# Mutating a helical minibinder against a Perkinsus ferredoxin

The target is a 2Fe-2S ferredoxin from Perkinsus marinus, a member of a family of small electron carriers. Its site centers on a helix bearing the acidic E96, E97, D100 and D103 alongside the hydrophobic M101 and L104. Nearby lie the loop containing A75 and C76 and the C-terminal stretch from E134 to L140.

Target sequence: MLSSHLRSKLPVVLGAVRGVPGLRYFSSTNHVLLNFVDSEGNAVKTVSAPVGQSLLEVAHANDIDIEAACGGQCACATCHMILPEDVFKLIPEPDEEELDMLDLAAEVTDTSRLGCQVTVIPEMDKMTIRLPSEALSQML

Starting binder: NLLRRILANPRKRFALIIVIKLYHRIIRLIRRIIENPGRSREAVEKDIRSIRRKTEFLIMIVRKILQ

Predicted complex (target, then binder):
């Protein structure tokens, strides 16, 4: 018998629930809207992103053209994205591996991250993500 | 000749800079492993994975330069 506590679908911080062990049924997830823009600020696509996915996974799931030469393993700078300052300060700081790869990226800014290393959180709702004009793989 | 074609292309020149940076970072990671024998197995394994990933990236860049 399914627990009644797993029926919650509310969009608040409490809302994402994974399925009950041993059952095929899975709870709903919380989603946010993300606005992807190009280097000049022109809209590329606005997408609905589940909380807990990486920004790279979200972009790929929505056919946003980002080369991911390393497959999302933080071994390359091809998934470089530029975040709003308030979100950048809110999320965990990049580790040594990410900083090494950001050092190689073109057009790095003070709020640059690798999209494979950034997990969607509810506070990102309606944020704008800027894609650099020349991702490293496109420059090659 | 091949070198002249590479140096004439601004994107390939930039890619060569990236190859050089990767080479130096890989060497520093190797030296960190060799010169610090007291580090934990986990720390060393993390560095080895980083070396592998950076080497794979370096190879990919070199392939693109040679196209």
């Amino acid at each position: 018998m399914l627990s009644s506590h797993l029926r919650s679908k509310l969009p608040v911080v409490l809302g994402a629930v994974r399925g009950v062990p041993g059952l095929r049924y899975f709870s709903s997830t919380n989603h946010v809207l993300l606005n992807f823009v190009d280097s000049e600020g022109n809209a590329v696509k606005t997408v609905s992103a589940p909380v807990g996915q990486s920004l790279l996974e979200v972009a790929h799931a929505n056919d946003i053209d980002i080369e991911a030469a390393c497959g999302g393993q933080c071994a390359c700078a091809t998934c470089h994205m530029i975040l709003p300052e308030d979100v950048f300060k809110l999320i965990p700081e990049p580790d040594e591996e990410e900083l090494d790869m950001l050092d190689l990226a073109a057009e790095v800014t003070d709020t640059s991250r690798l999209g494979c290393q950034v997990t969607v959180i509810p506070e990102m709702d309606k944020m704008t993500i800027r894609l650099p004009s020349e991702a490293l793989s496109q420059m090659l | 000749n091949l070198l002249r074609r590479i140096l004439a292309n601004p994107r390939k020149r930039f890619a060569l800079i990236i190859v050089i940076k990767l080479y130096h970072r890989i060497i520093r990671l190797i030296r960190r492993i060799i010169e610090n024998p007291g580090r934990s197995r986990e720390a060393v394994e993390k560095d080895i994975r980083s070396i592998r990933r950076k080497t794979e990236f370096l190879i990919m860049i070199v392939r693109k330069i040679l196209q």

The 67-residue binder meets this site with its second and third helices. Below, residues numbered 70 or higher are the target's, and lower numbers are the binder's. All structures here are computed, so every effect on binding is a prediction, not a measurement.

## The acidic helix and its flanks

The first step combines F14R, R25E and F57L, and computed binding goes down. Originally F14 rests against target L136 and M139, R25 pairs with E96 and D100, and F57 lies against C76, M101 and L136. The variant cannot be placed reliably. A glutamate facing acidic residues is a plausible cause, though the mutations are not separated.

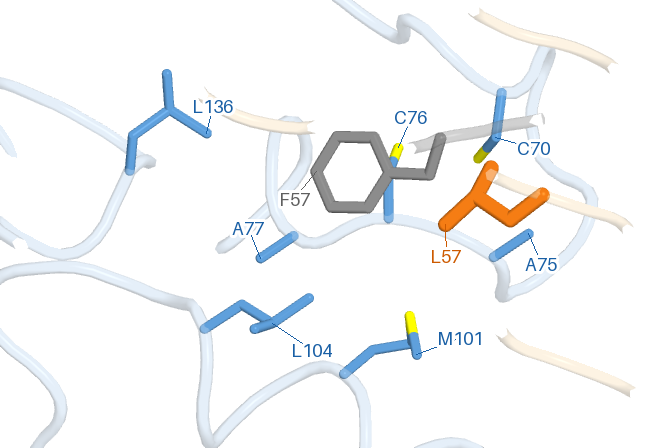
F57L near target C76, M101 and L136, with the old side chain gray, the new one orange and target residues blue. Each close-up shows one of several predicted models, with close polar atoms joined by dashes; the text follows the consensus of the predictions, so the two can differ.

With F14R and R25K, the binder is far more likely to bind, by the model. R14 trades the phenylalanine's hydrophobic contacts for a salt bridge to target E134. K25 bridges D100 and D103 and leans on L104, while binder R28 takes up the E96 and D100 pairing that R25 held. Positive charge now covers more of the acidic helix, which probably helps. This pair is carried forward as the working design.

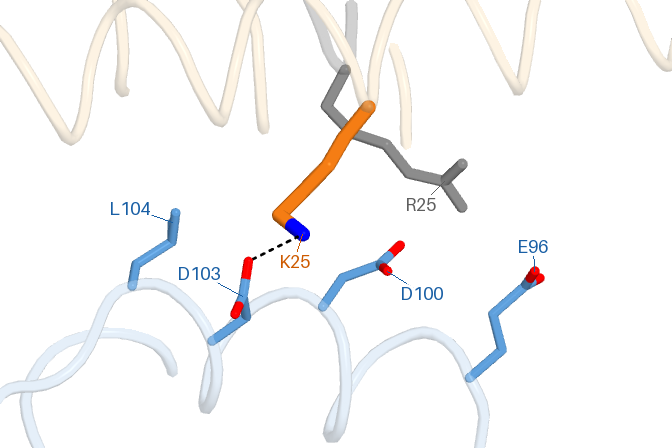
R25K beside target E96, D100, D103 and L104.

Next come R28K, S50A and K64I, and computed binding drops. K28 keeps the arginine's salt bridges, but A50 cannot hydrogen-bond to target E97, and I64 loses M139 and the hydrogen bond to the L140 backbone. Binder K54 also lets go of E97. A new bridge from K46 to D95 apparently does not make up for these losses.

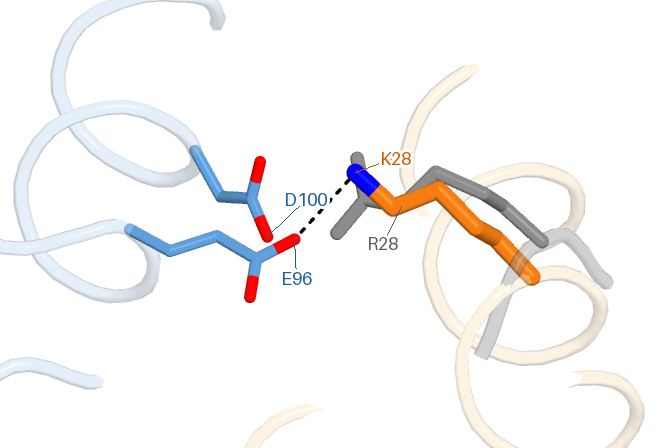
R28K with target E96 and D100.

R11K together with V62I leaves computed binding about level. Either side chain at 11 only grazes target Q138, and neither at 62 makes steady contact. The R14 bridge to E134 disappears without evident cost. The working design stays as it is.

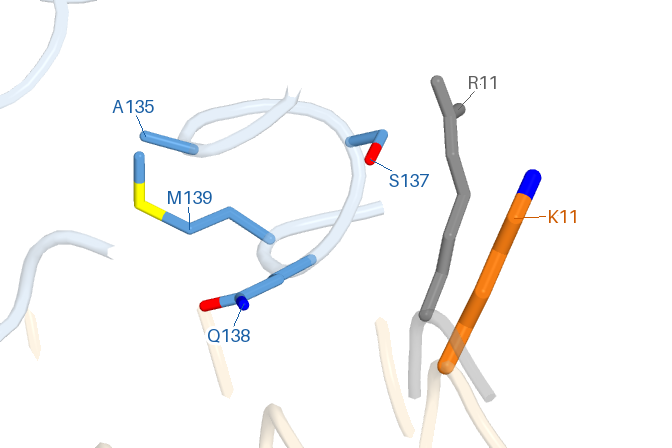
R11K near target Q138 and M139.

## Around L104 and the neighboring loop

After L22Y and K54H, the binder is much less likely to bind, by the model. L22 had touched target L104, while K54 had bridged E97 and D100 and lain along M101. No dependable complex emerges. Histidine is shorter than lysine and mostly neutral, and tyrosine may crowd L104, so either could be responsible.

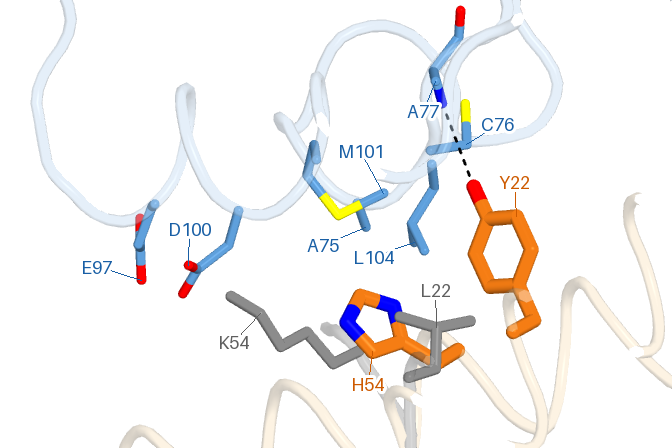
K54H and L22Y among target E97, D100, M101 and L104.

Computed binding goes down with K21M, R28N and S50N. M21 still touches target L104 but lacks the lysine's salt bridge and backbone hydrogen bond to D103. N28 leaves E96 and D100, and N50 touches E97 without the serine's hydrogen bond. Binder K25 also withdraws from D103 and L104, and K54 loses its E97 bridge, suggesting a general loosening along the acidic helix.

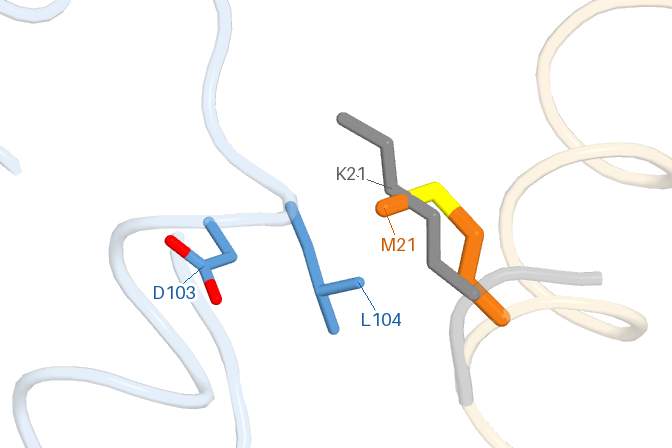
K21M beside target D103 and L104.

The step with K21H, L22R and R32Y sends computed binding sharply down. It replaces the lysine holding target D103, puts a charge where leucine met L104, and removes R32's bridge to E96. Each is a plausible liability, but the modeled arrangement is too uncertain to tell them apart.

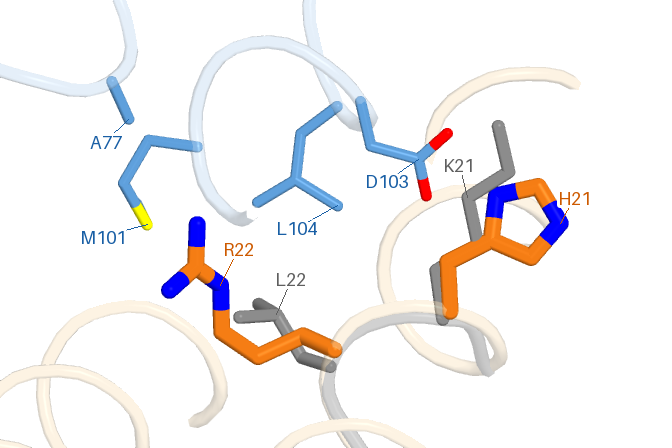
L22R and K21H, laid onto the earlier design's pose, near target M101, D103 and L104.

K46Q with F57Y makes the binder about as likely to bind as before, by the model. K46 only brushed target D95, and Q46 has no steady partner. The ring at 57 keeps L104 and exchanges M101 for A75 and C76, while binder A15 comes against L140. Tyrosine seems to fit here, but neither mutation is retained.

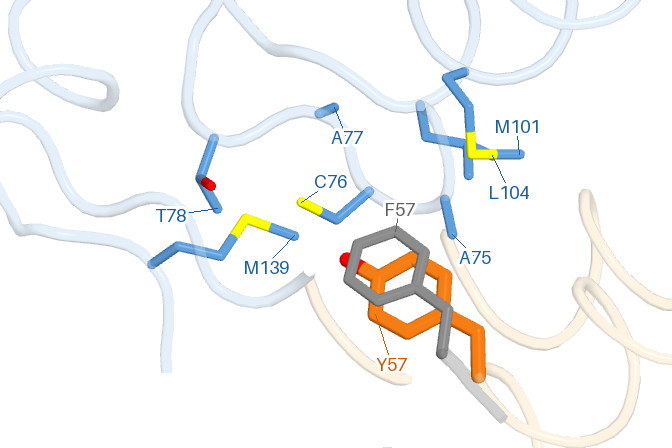
F57Y among target A75, C76, M101 and L104.

## The C-terminal stretch and the central patch

Combining A15I, R32N and K64R brings a steep fall in computed binding. In the working design A15 has no steady contact, R32 pairs with target E96, and K64 lies against M139 and L140, hydrogen-bonding to the latter's backbone. The variant's placement is unreliable. Losing R32 may matter, as may the added bulk at 15 or 64.

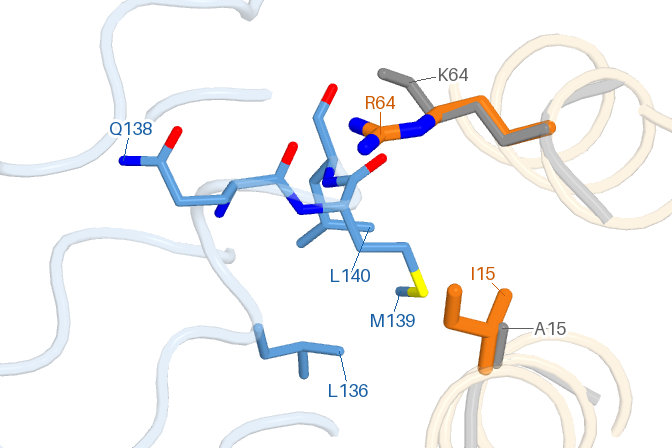
K64R and A15I, laid onto the earlier design's pose, near target M139 and L140.

For R11K, R14Y and M60I, computed binding holds roughly steady. Y14 gives up target E134 but hydrogen-bonds to the L104 backbone and contacts L136 and M139. K11 reaches M139, F57 gains L136, and I60 loses a faint touch on L140. The new contacts may offset the lost salt bridge, and the working design is unchanged.

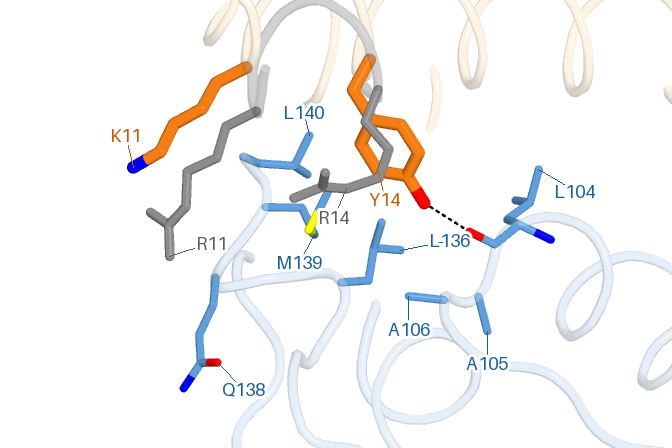
R14Y and R11K near target L104, L136 and M139.

R14E and K21P leave the binder far less likely to bind, by the model. E14 touches target M139 but cannot pair with E134, which shares its charge. P21 keeps L104 and loses the hold on D103. Proline also lacks the backbone NH that a helix relies on, so it may distort the second helix.

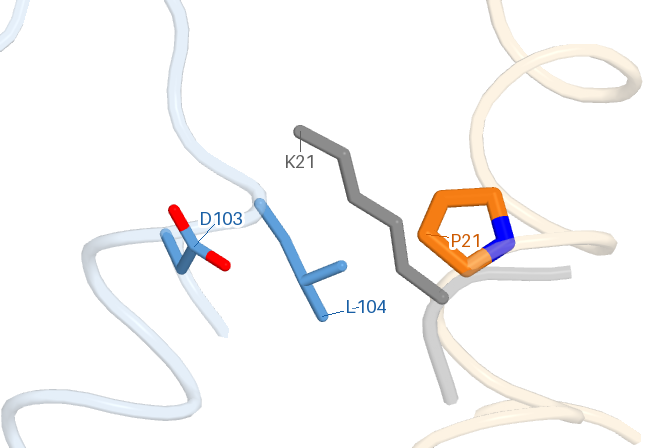
K21P beside target D103 and L104.

Shrinking side chains with I18T and F57A lowers computed binding. T18 keeps target L104 but loses L136, and A57 no longer reaches M101 or L104. The R14 bridge to E134 also goes. The likeliest reading is that the hydrophobic center is left underfilled.

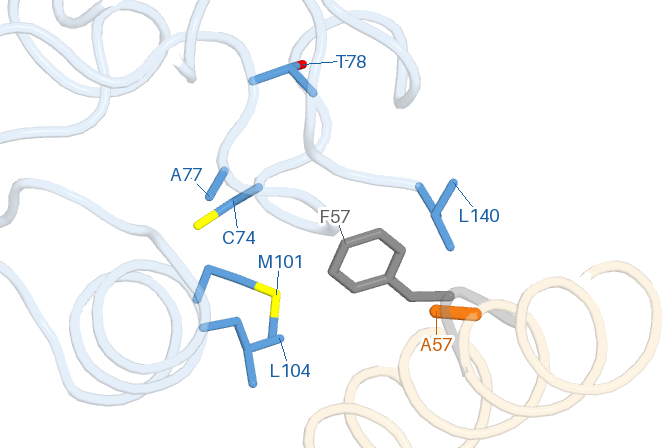
F57A near target M101, L104 and L140.

With R11K, A15L and I61V, computed binding goes up. K11 moves onto target M139, L15 makes a light new contact with L140, and V61 grazes L140 as isoleucine did. Binder R14 gains a hydrogen bond to the L104 backbone. A snugger fit at this end may explain the gain, although R11K appeared earlier in combinations that brought none. All three mutations enter the working design.

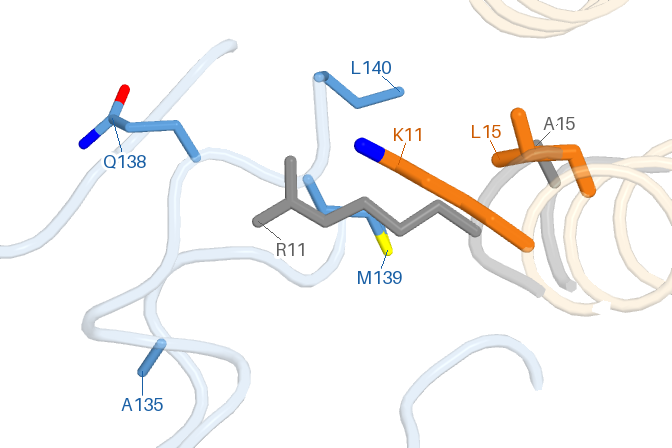
R11K and A15L near target Q138, M139 and L140.

## Along the acidic helix

R14V, K25F and F57L together cut computed binding severely. R14 had engaged target L104, A106 and E134, K25 had bridged D100 and D103, and F57 had covered C76, L104 and L140. The model finds no trustworthy arrangement. Valine and phenylalanine cannot replace those polar links, and leucine offers less surface than the ring, so the cause may be shared.

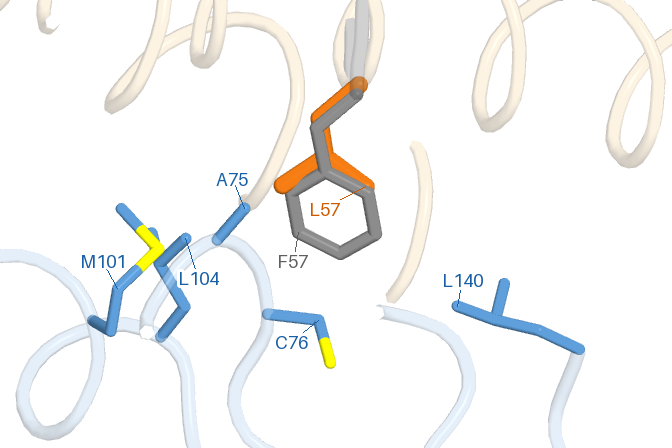
F57L, laid onto the earlier design's pose, near target C76, L104 and L140.

Pairing L22I with K54H makes binding much less likely, by the model. Again the contact with target L104 and the bridges to E97 and D100 are at stake, and again the complex is poorly defined. A large drop with even a mild change at 22 points toward K54H, though it is never tried alone.

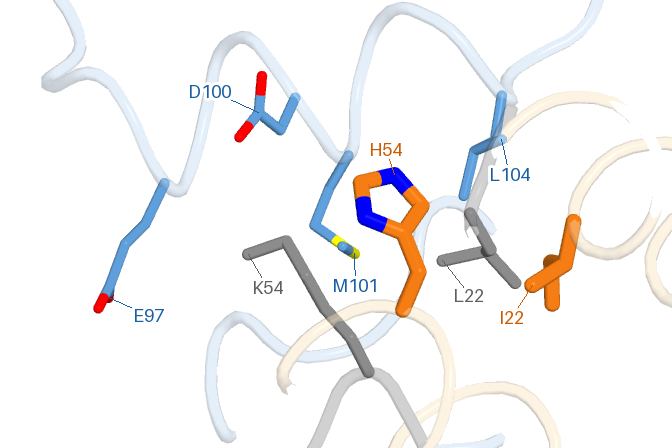
K54H and L22I near target E97, D100, M101 and L104.

Computed binding scarcely moves with I18V and R28A. V18 only skims target L104, and A28 gives up the bridges to E96 and D100. Those bridges appear dispensable here, perhaps because binder K25, R32 and K54 serve the same acids. Neither mutation is kept.

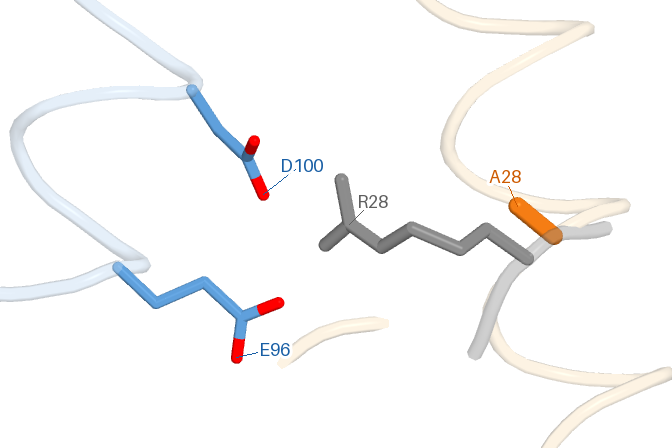
R28A with target E96 and D100.

With R14Y and K25M, computed binding goes down a long way. Y14 keeps the hydrogen bond to the target L104 backbone and touches M139, but loses A106 and E134. M25 still lies against D100 and L104, yet forms no salt bridges. Since R14Y was tolerated in an earlier combination, the missing charge at 25 is the stronger suspect.

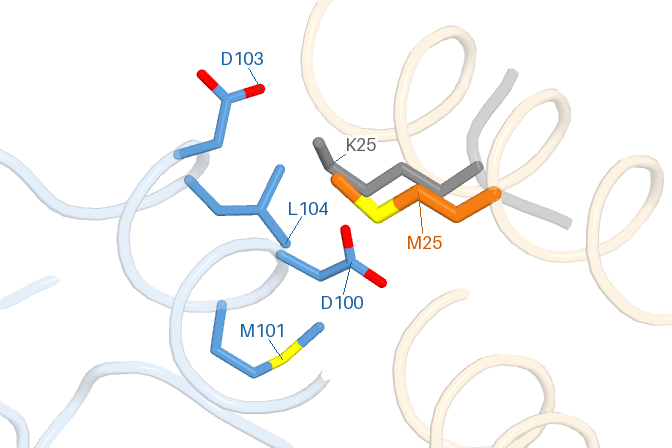
K25M beside target D100, D103 and L104.

## What the target wants

The best design carries R11K, F14R, A15L, R25K and I61V. By the model, it is far more likely to bind than the starting binder, and its interface is predicted with confidence.

Final binder: NLLRRILANPKKRRLLIIVIKLYHKIIRLIRRIIENPGRSREAVEKDIRSIRRKTEFLIMVVRKILQ

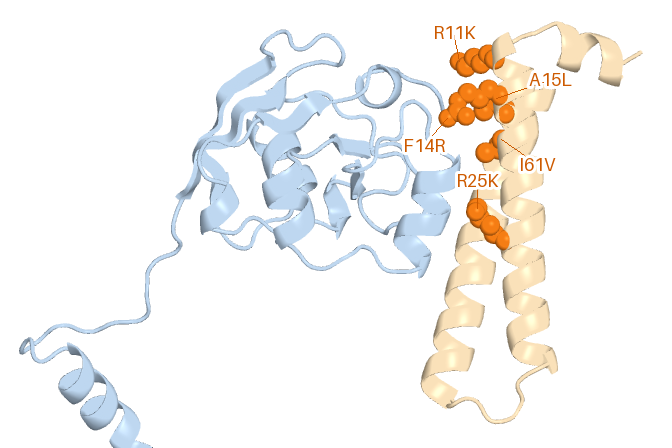
The final complex, with the target pale blue, the binder pale orange and side chains that differ from the start as orange spheres.

The predictions favor long, positive side chains facing the target's acidic helix: binder K21 at D103, K25 at D100 and D103, R32 at E96, and K54 at E97 and D100, with S50 hydrogen-bonding to E97. R28 appears optional. Around target L104 they favor aliphatic residues at binder positions 18 and 22 and an aromatic ring at 57. Near the target's C-terminal stretch, they favor R14, with tyrosine tolerated in one setting, and the combination of K11, L15 and V61.

Because the mutations come in groups, these assignments are inferences. On that evidence, the predictions argue against acidic residues at 14 or 25, removing the charge at 21, 25, 32 or 54, proline within the second helix, and trimming away the ring at 57.